Q: Which surface of the target does this binder cover?

A: A mostly helical face of GTP pyrophosphokinase from the Terrabacteria group, with hydrophobic side chains bordered by charged and polar ones. The binder is a helical minibinder of 93 residues. All structures and binding effects here are computed, not measured.

Q: The target sequence is: MVEDTGATLDDLRAAGISDEVIEAARLLTHDPTVPYMEYVRRIKTNQIARAVKLADLEHNSDLSRLPEVTESDLERLEKYQKAMAELS

The starting binder, our first parent sequence, is: MSEEEKARRLAEDILALAALLGVFRLAGERPSKSFLELFKEYPEEILEIGRRLLRKLGLDSDAIADGDRKKLFEFAEAFAEEFRKLKEEKRAQ

Modelled complex:
């Protein structure tokens, strides 16, 4: 866990952001020590974070938005589909 | 606003907060006192800045989760400029 994340969350809470919103944002924020699918599984445990992540993944899985689909785009799509399946 | 629009706005608000947390983590800094005071007074306007910049910069949840330094730095610079403008606007009122 990044050392200053807890202090930052406390600052936001004191500014009036609800615990529910803070927890969802925390789950979505990067933790470099956590593998991607574990990060996804942690998001699954929070209904708000889950809904936010699914909406974002659905948007980014729309290949029709891209002028040209690269192999990198296809690799990301596979990652997104795996995450969406886990969160569904 | 419809229920769908409210849900979408909340999702964008949460992603904007996640991006800000990522920025503070990368910088090793806590939010400034002036940021927190303005956020308490004008949360919707600050969140609107965040929502607009997420769209403009294409910053998605995976870029936030991966700590994409380039995209988060771009977000931080743009946010700081918009925040400065908002702070000056509110002083003039």

Tell me whether Pro31→Arg in the binder affects binding.

A: It seems to: predicted binding weakens greatly. Pro31 sits in a loop against the target's Thr8, and the mutant cannot be placed reliably. Proline probably both supplies that contact and stiffens the loop.

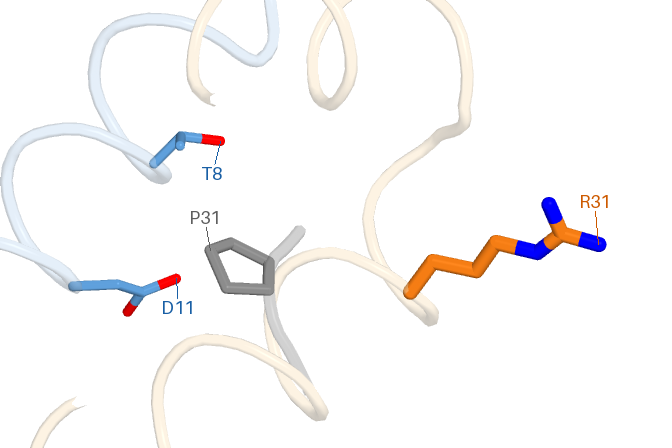
Pro31→Arg laid onto the parent's pose, with the old side chain gray, the new one orange, and target residues Thr8 and Asp11 blue. Here and below, any dashes link polar atoms that lie close in one sampled model; the description keeps to bonds found in a majority of the models.

Q: How would binding shift with Lys40→Arg?

A: It would probably not shift, so the parent sequence stays. Both long, positive side chains reach from helix 2 to the target's Ala15. Elsewhere, binder Arg25 gains a contact with target Glu3, while binder Phe24 leaves target Thr8.

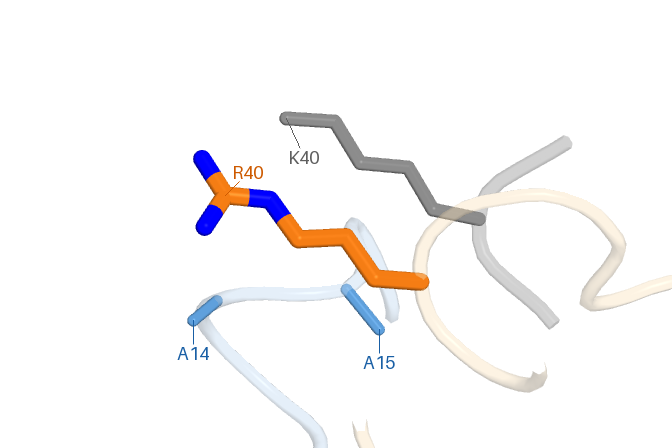
Lys40→Arg beside target Ala14 and Ala15.

Q: Does the Ile14→Glu mutant bind less well than the parent sequence?

A: Yes, far less well in the prediction, with no dependable binding pose. Ile14, on helix 1, nestles against the target's Ala24, Ala25 and Val52. Burying a charge in that nonpolar patch is likely costly.

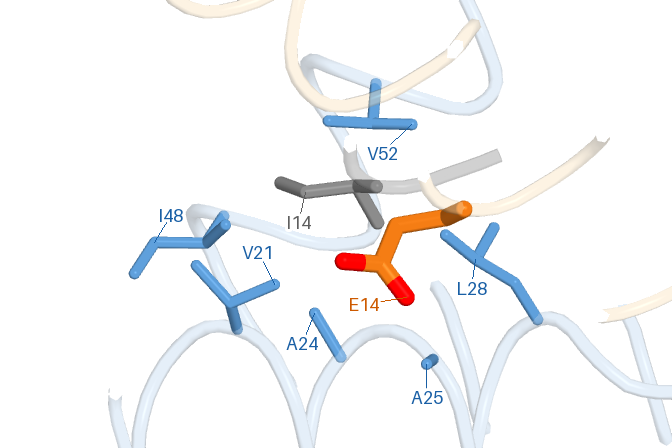
Ile14→Glu among target Ala24, Ala25 and Val52.

Q: Where does Leu17→Ala stand relative to the parent sequence?

A: Far behind in predicted binding. Leu17, also on helix 1, meets the target's Ile17. Alanine yields no convincing complex, perhaps because it is too short to cover that hydrophobic surface.

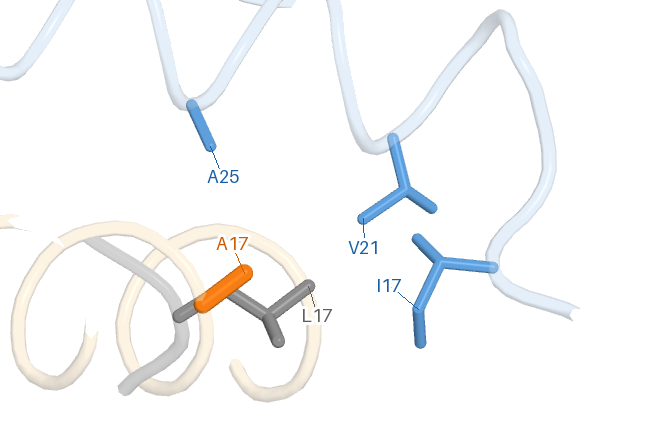
Leu17→Ala near target Ile17, Val21 and Ala25.

Q: Tell me whether Leu17→Arg makes a difference.

A: It appears to: modelled binding drops sharply, and the binder's placement becomes uncertain. Arginine has ample reach, but its charge presumably suits the target's Ile17 poorly.

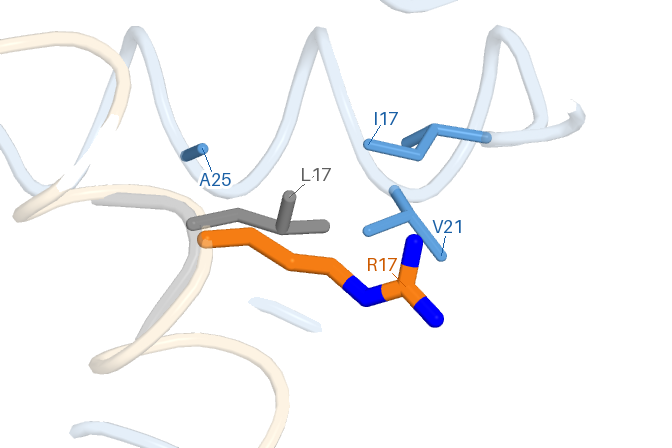
Leu17→Arg near target Ile17, Val21 and Ala25.

Q: How would binding change if the binder took on Asp60→Gln?

A: It would likely weaken. Glutamine at this loop position removes a negative charge near the target's Asp56 and keeps the hydrogen bond to its Asn60, which sounds helpful. However, binder Ser61 and Asp62 lose their packing against target Lys53 and Tyr36, respectively. Aspartate may help position the start of helix 4.

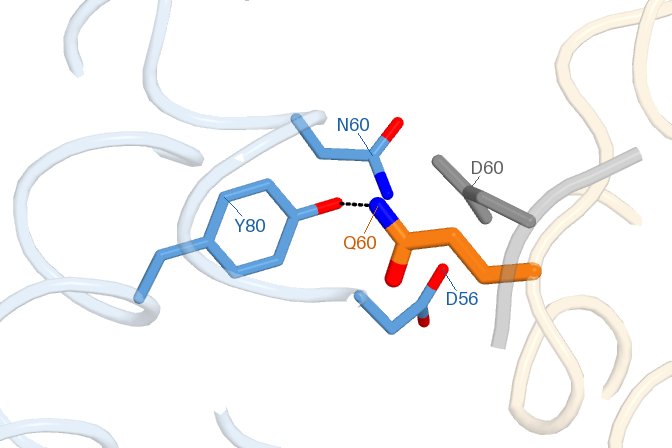
Asp60→Gln with target Asp56, Asn60 and Tyr80.

Q: Does Ala11→Thr bind less well than the parent sequence?

A: Yes, it is predicted to. Both residues touch the target's Val52 from helix 1, so the contacts don't explain the loss. Threonine branches next to the backbone, which may suit the helix less well.

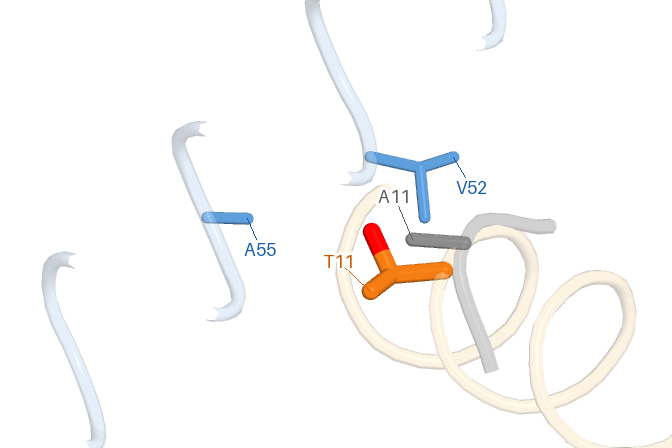
Ala11→Thr beside target Val52 and Ala55.

Q: Where does the Asp66→Thr mutant stand?

A: Behind the parent sequence in computed binding. Asp66, on helix 4, only grazes the target's His30 and Lys79, and threonine brushes His30 alone. Losing a loose attraction to the lysine could be responsible.

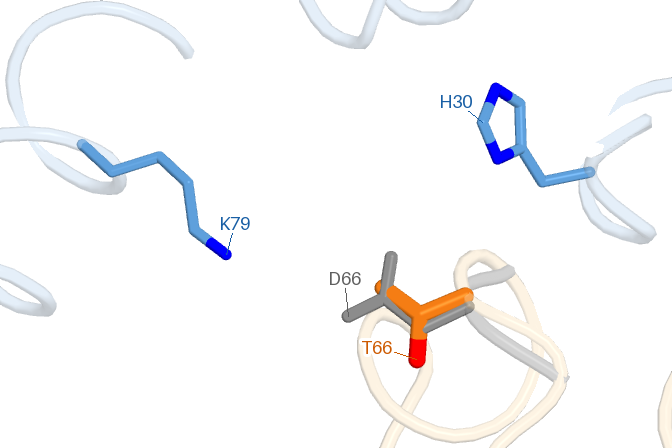
Asp66→Thr near target His30 and Lys79.

Q: Tell me whether Ala11→Val affects binding.

A: It seems to: predicted binding weakens. Valine keeps the contact with the target's Val52 and even adds its Ala55. Since it branches like threonine, the trouble at this position may be shape or helix preference more than polarity.

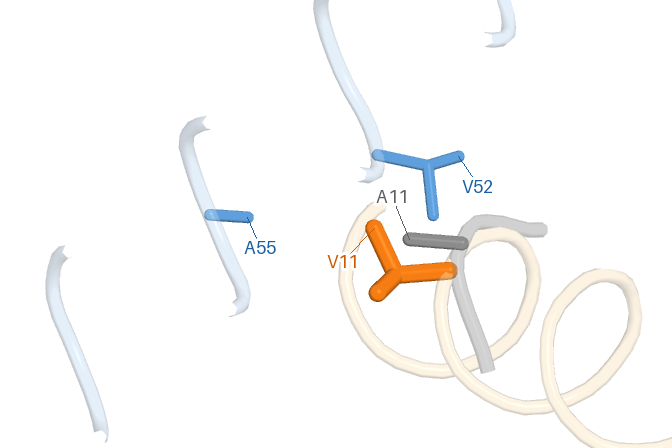
Ala11→Val beside target Val52 and Ala55.

Q: What would Ile14→Leu do to binding?

A: It would likely weaken it a great deal. Isoleucine's fit against the target's Ala24, Ala25 and Val52 gives way to an uncertain pose. Leucine is the same size and also hydrophobic, which suggests that exact shape matters here.

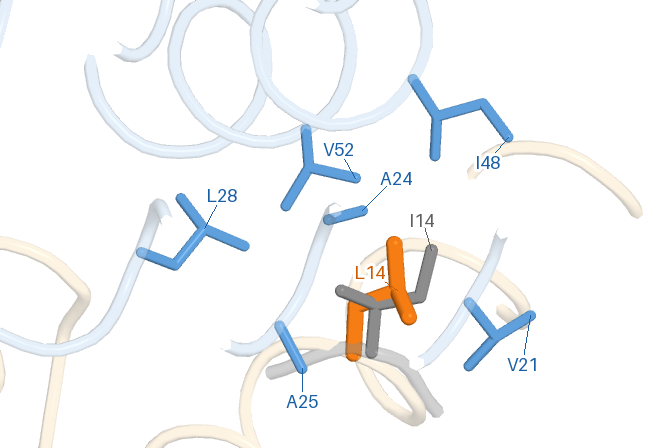
Ile14→Leu among target Ala24, Ala25 and Val52.

Q: Does the Arg30→Thr mutant bind less well?

A: Yes, much less well, as modelled. From its loop, Arg30 lies against the target's Ala7 and forms a salt bridge with its Asp11. Threonine does neither and merely skims target Thr8, which also loses its contact with binder Phe24. The site probably needs both reach and positive charge.

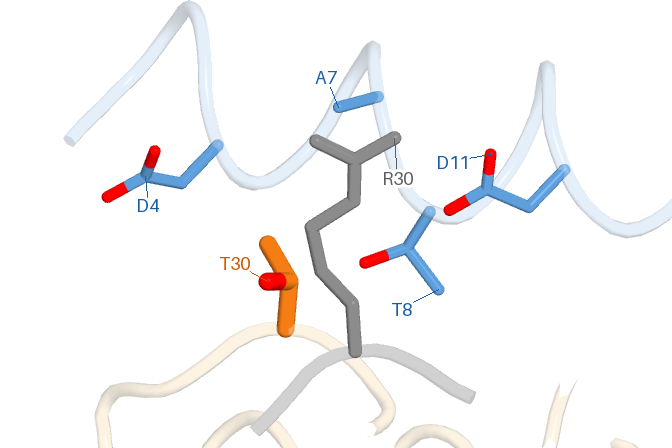
Arg30→Thr with target Ala7, Thr8 and Asp11.

Q: Where does Asp62→Trp stand against the parent sequence?

A: Far behind by prediction, without a trustworthy pose. Asp62, on helix 4, hydrogen-bonds to the target's Tyr36 and pairs with its Lys53. Tryptophan removes the charge and may be too bulky for the space.

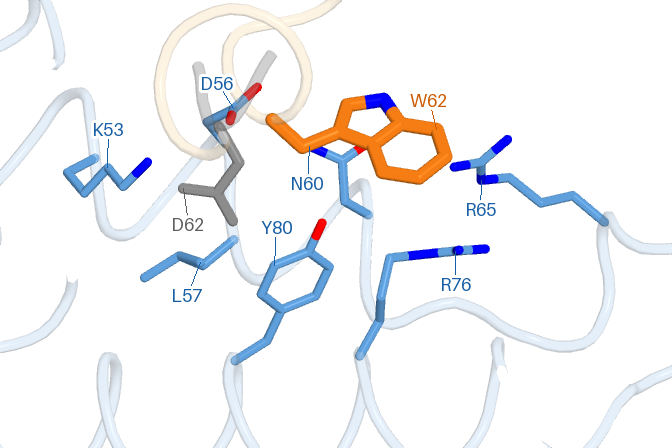
Asp62→Trp with target Lys53, Asp56, Asn60 and Tyr80.

Q: Tell me whether Arg30→Tyr changes binding.

A: It appears to: expected binding falls steeply, and no clear complex emerges. Tyrosine is large but cannot replace the salt bridge to the target's Asp11, again pointing to charge.

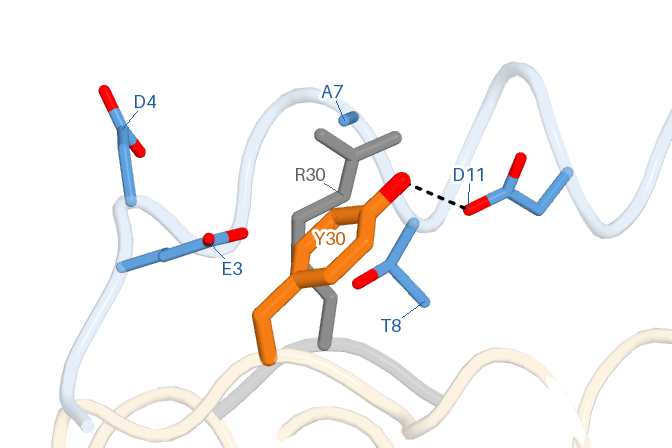
Arg30→Tyr with target Ala7, Thr8 and Asp11.

Q: How would binding shift with Ile14→Tyr?

A: It would likely weaken severely. The mutant finds no reliable placement, plausibly because the aromatic ring overfills the space isoleucine occupies against the target's Ala24, Ala25 and Val52.

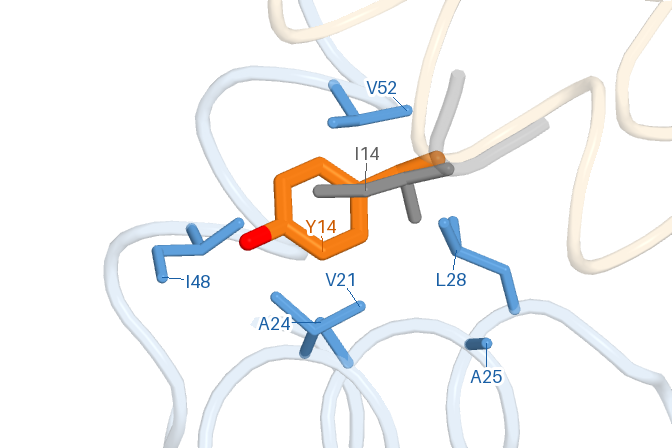
Ile14→Tyr among target Ala24, Ala25 and Val52.

Q: Does Leu17→Val bind less well than the parent sequence?

A: No, it is predicted to bind better, and it becomes the parent sequence. Valine trades the target's Ile17 for its Val21 and Ala25. Binder Leu10 now reaches target Glu20 and Ile48, and binder Ile14 adds target Val21. In exchange, binder Ala11 leaves target Val52, and binder Ala18 loses target Leu28 and a backbone hydrogen bond to target Thr29. A somewhat smaller hydrophobic side chain seems to let helix 1 settle differently.

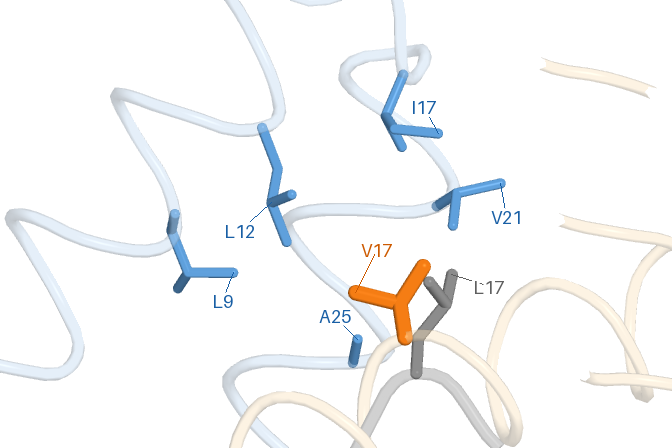
Leu17→Val near target Ile17, Val21 and Ala25.

Q: Where does Gly22→Ser stand relative to this new parent sequence?

A: Ahead in predicted binding, so it is carried forward with Val17. Gly22, on helix 1, has no consistent target contact, and serine only brushes the target's Thr29. That hardly explains the gain, though replacing a flexible glycine may steady the helix.

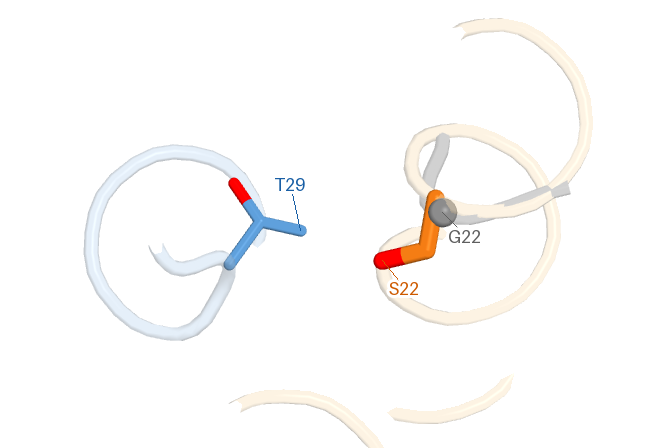
Gly22→Ser beside target Thr29.

Q: Tell me whether Arg25→Lys affects binding.

A: It doesn't appear to in the prediction, and arginine stays. Arg25, on helix 1, hydrogen-bonds to the target's Thr5 and His30 backbone and rests against its Asp31. Lysine instead touches the target's Met1, so those hydrogen bonds may be dispensable.

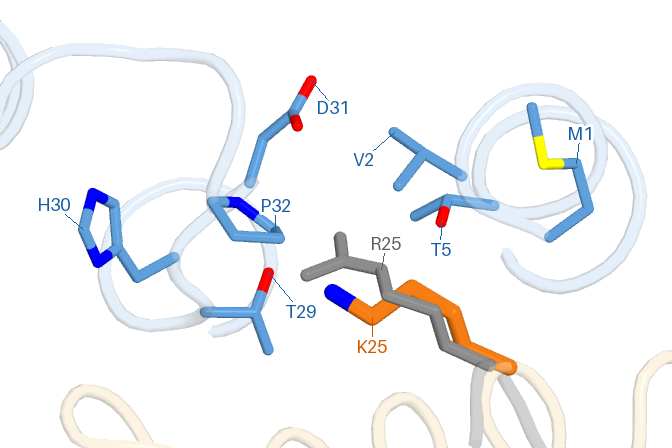
Arg25→Lys with target Met1, Thr5, His30 and Asp31.

Q: Which design is best overall?

A: Leu17→Val/Gly22→Ser, predicted to bind far better than the start, with a confidently modelled interface. Its sequence is: MSEEEKARRLAEDILAVAALLSVFRLAGERPSKSFLELFKEYPEEILEIGRRLLRKLGLDSDAIADGDRKKLFEFAEAFAEEFRKLKEEKRAQ

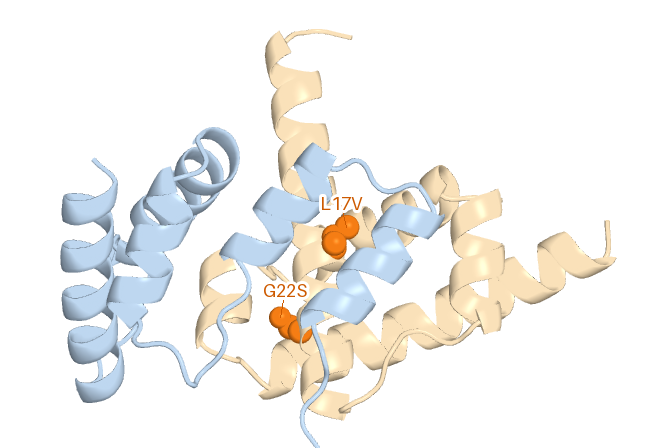
The whole final complex, with the target pale blue, the binder pale orange, and the Leu17→Val/Gly22→Ser side chains as orange spheres.

Q: What does this target want from a binder?

A: The predictions favor a closely fitted hydrophobic face on helix 1 over the target's Val21, Ala24 and Ala25. On the binder, that means isoleucine at 14 and valine at 17, supported by alanine at 11 and serine at 22. Around this core, they favor Pro31 against target Thr8 and complementary charges: Arg30 for target Asp11, Asp62 for target Lys53, and Asp66, which forms a salt bridge with target Lys79 in the final model. Binder position 60 prefers aspartate to glutamine, while 25 and 40 accept either lysine or arginine.

They disfavor charge in the hydrophobic patch, a reshaped or enlarged side chain at binder position 14, shrinking 17 as far as alanine, branching at 11, swapping Pro31 for arginine, and giving up the flanking salt bridges.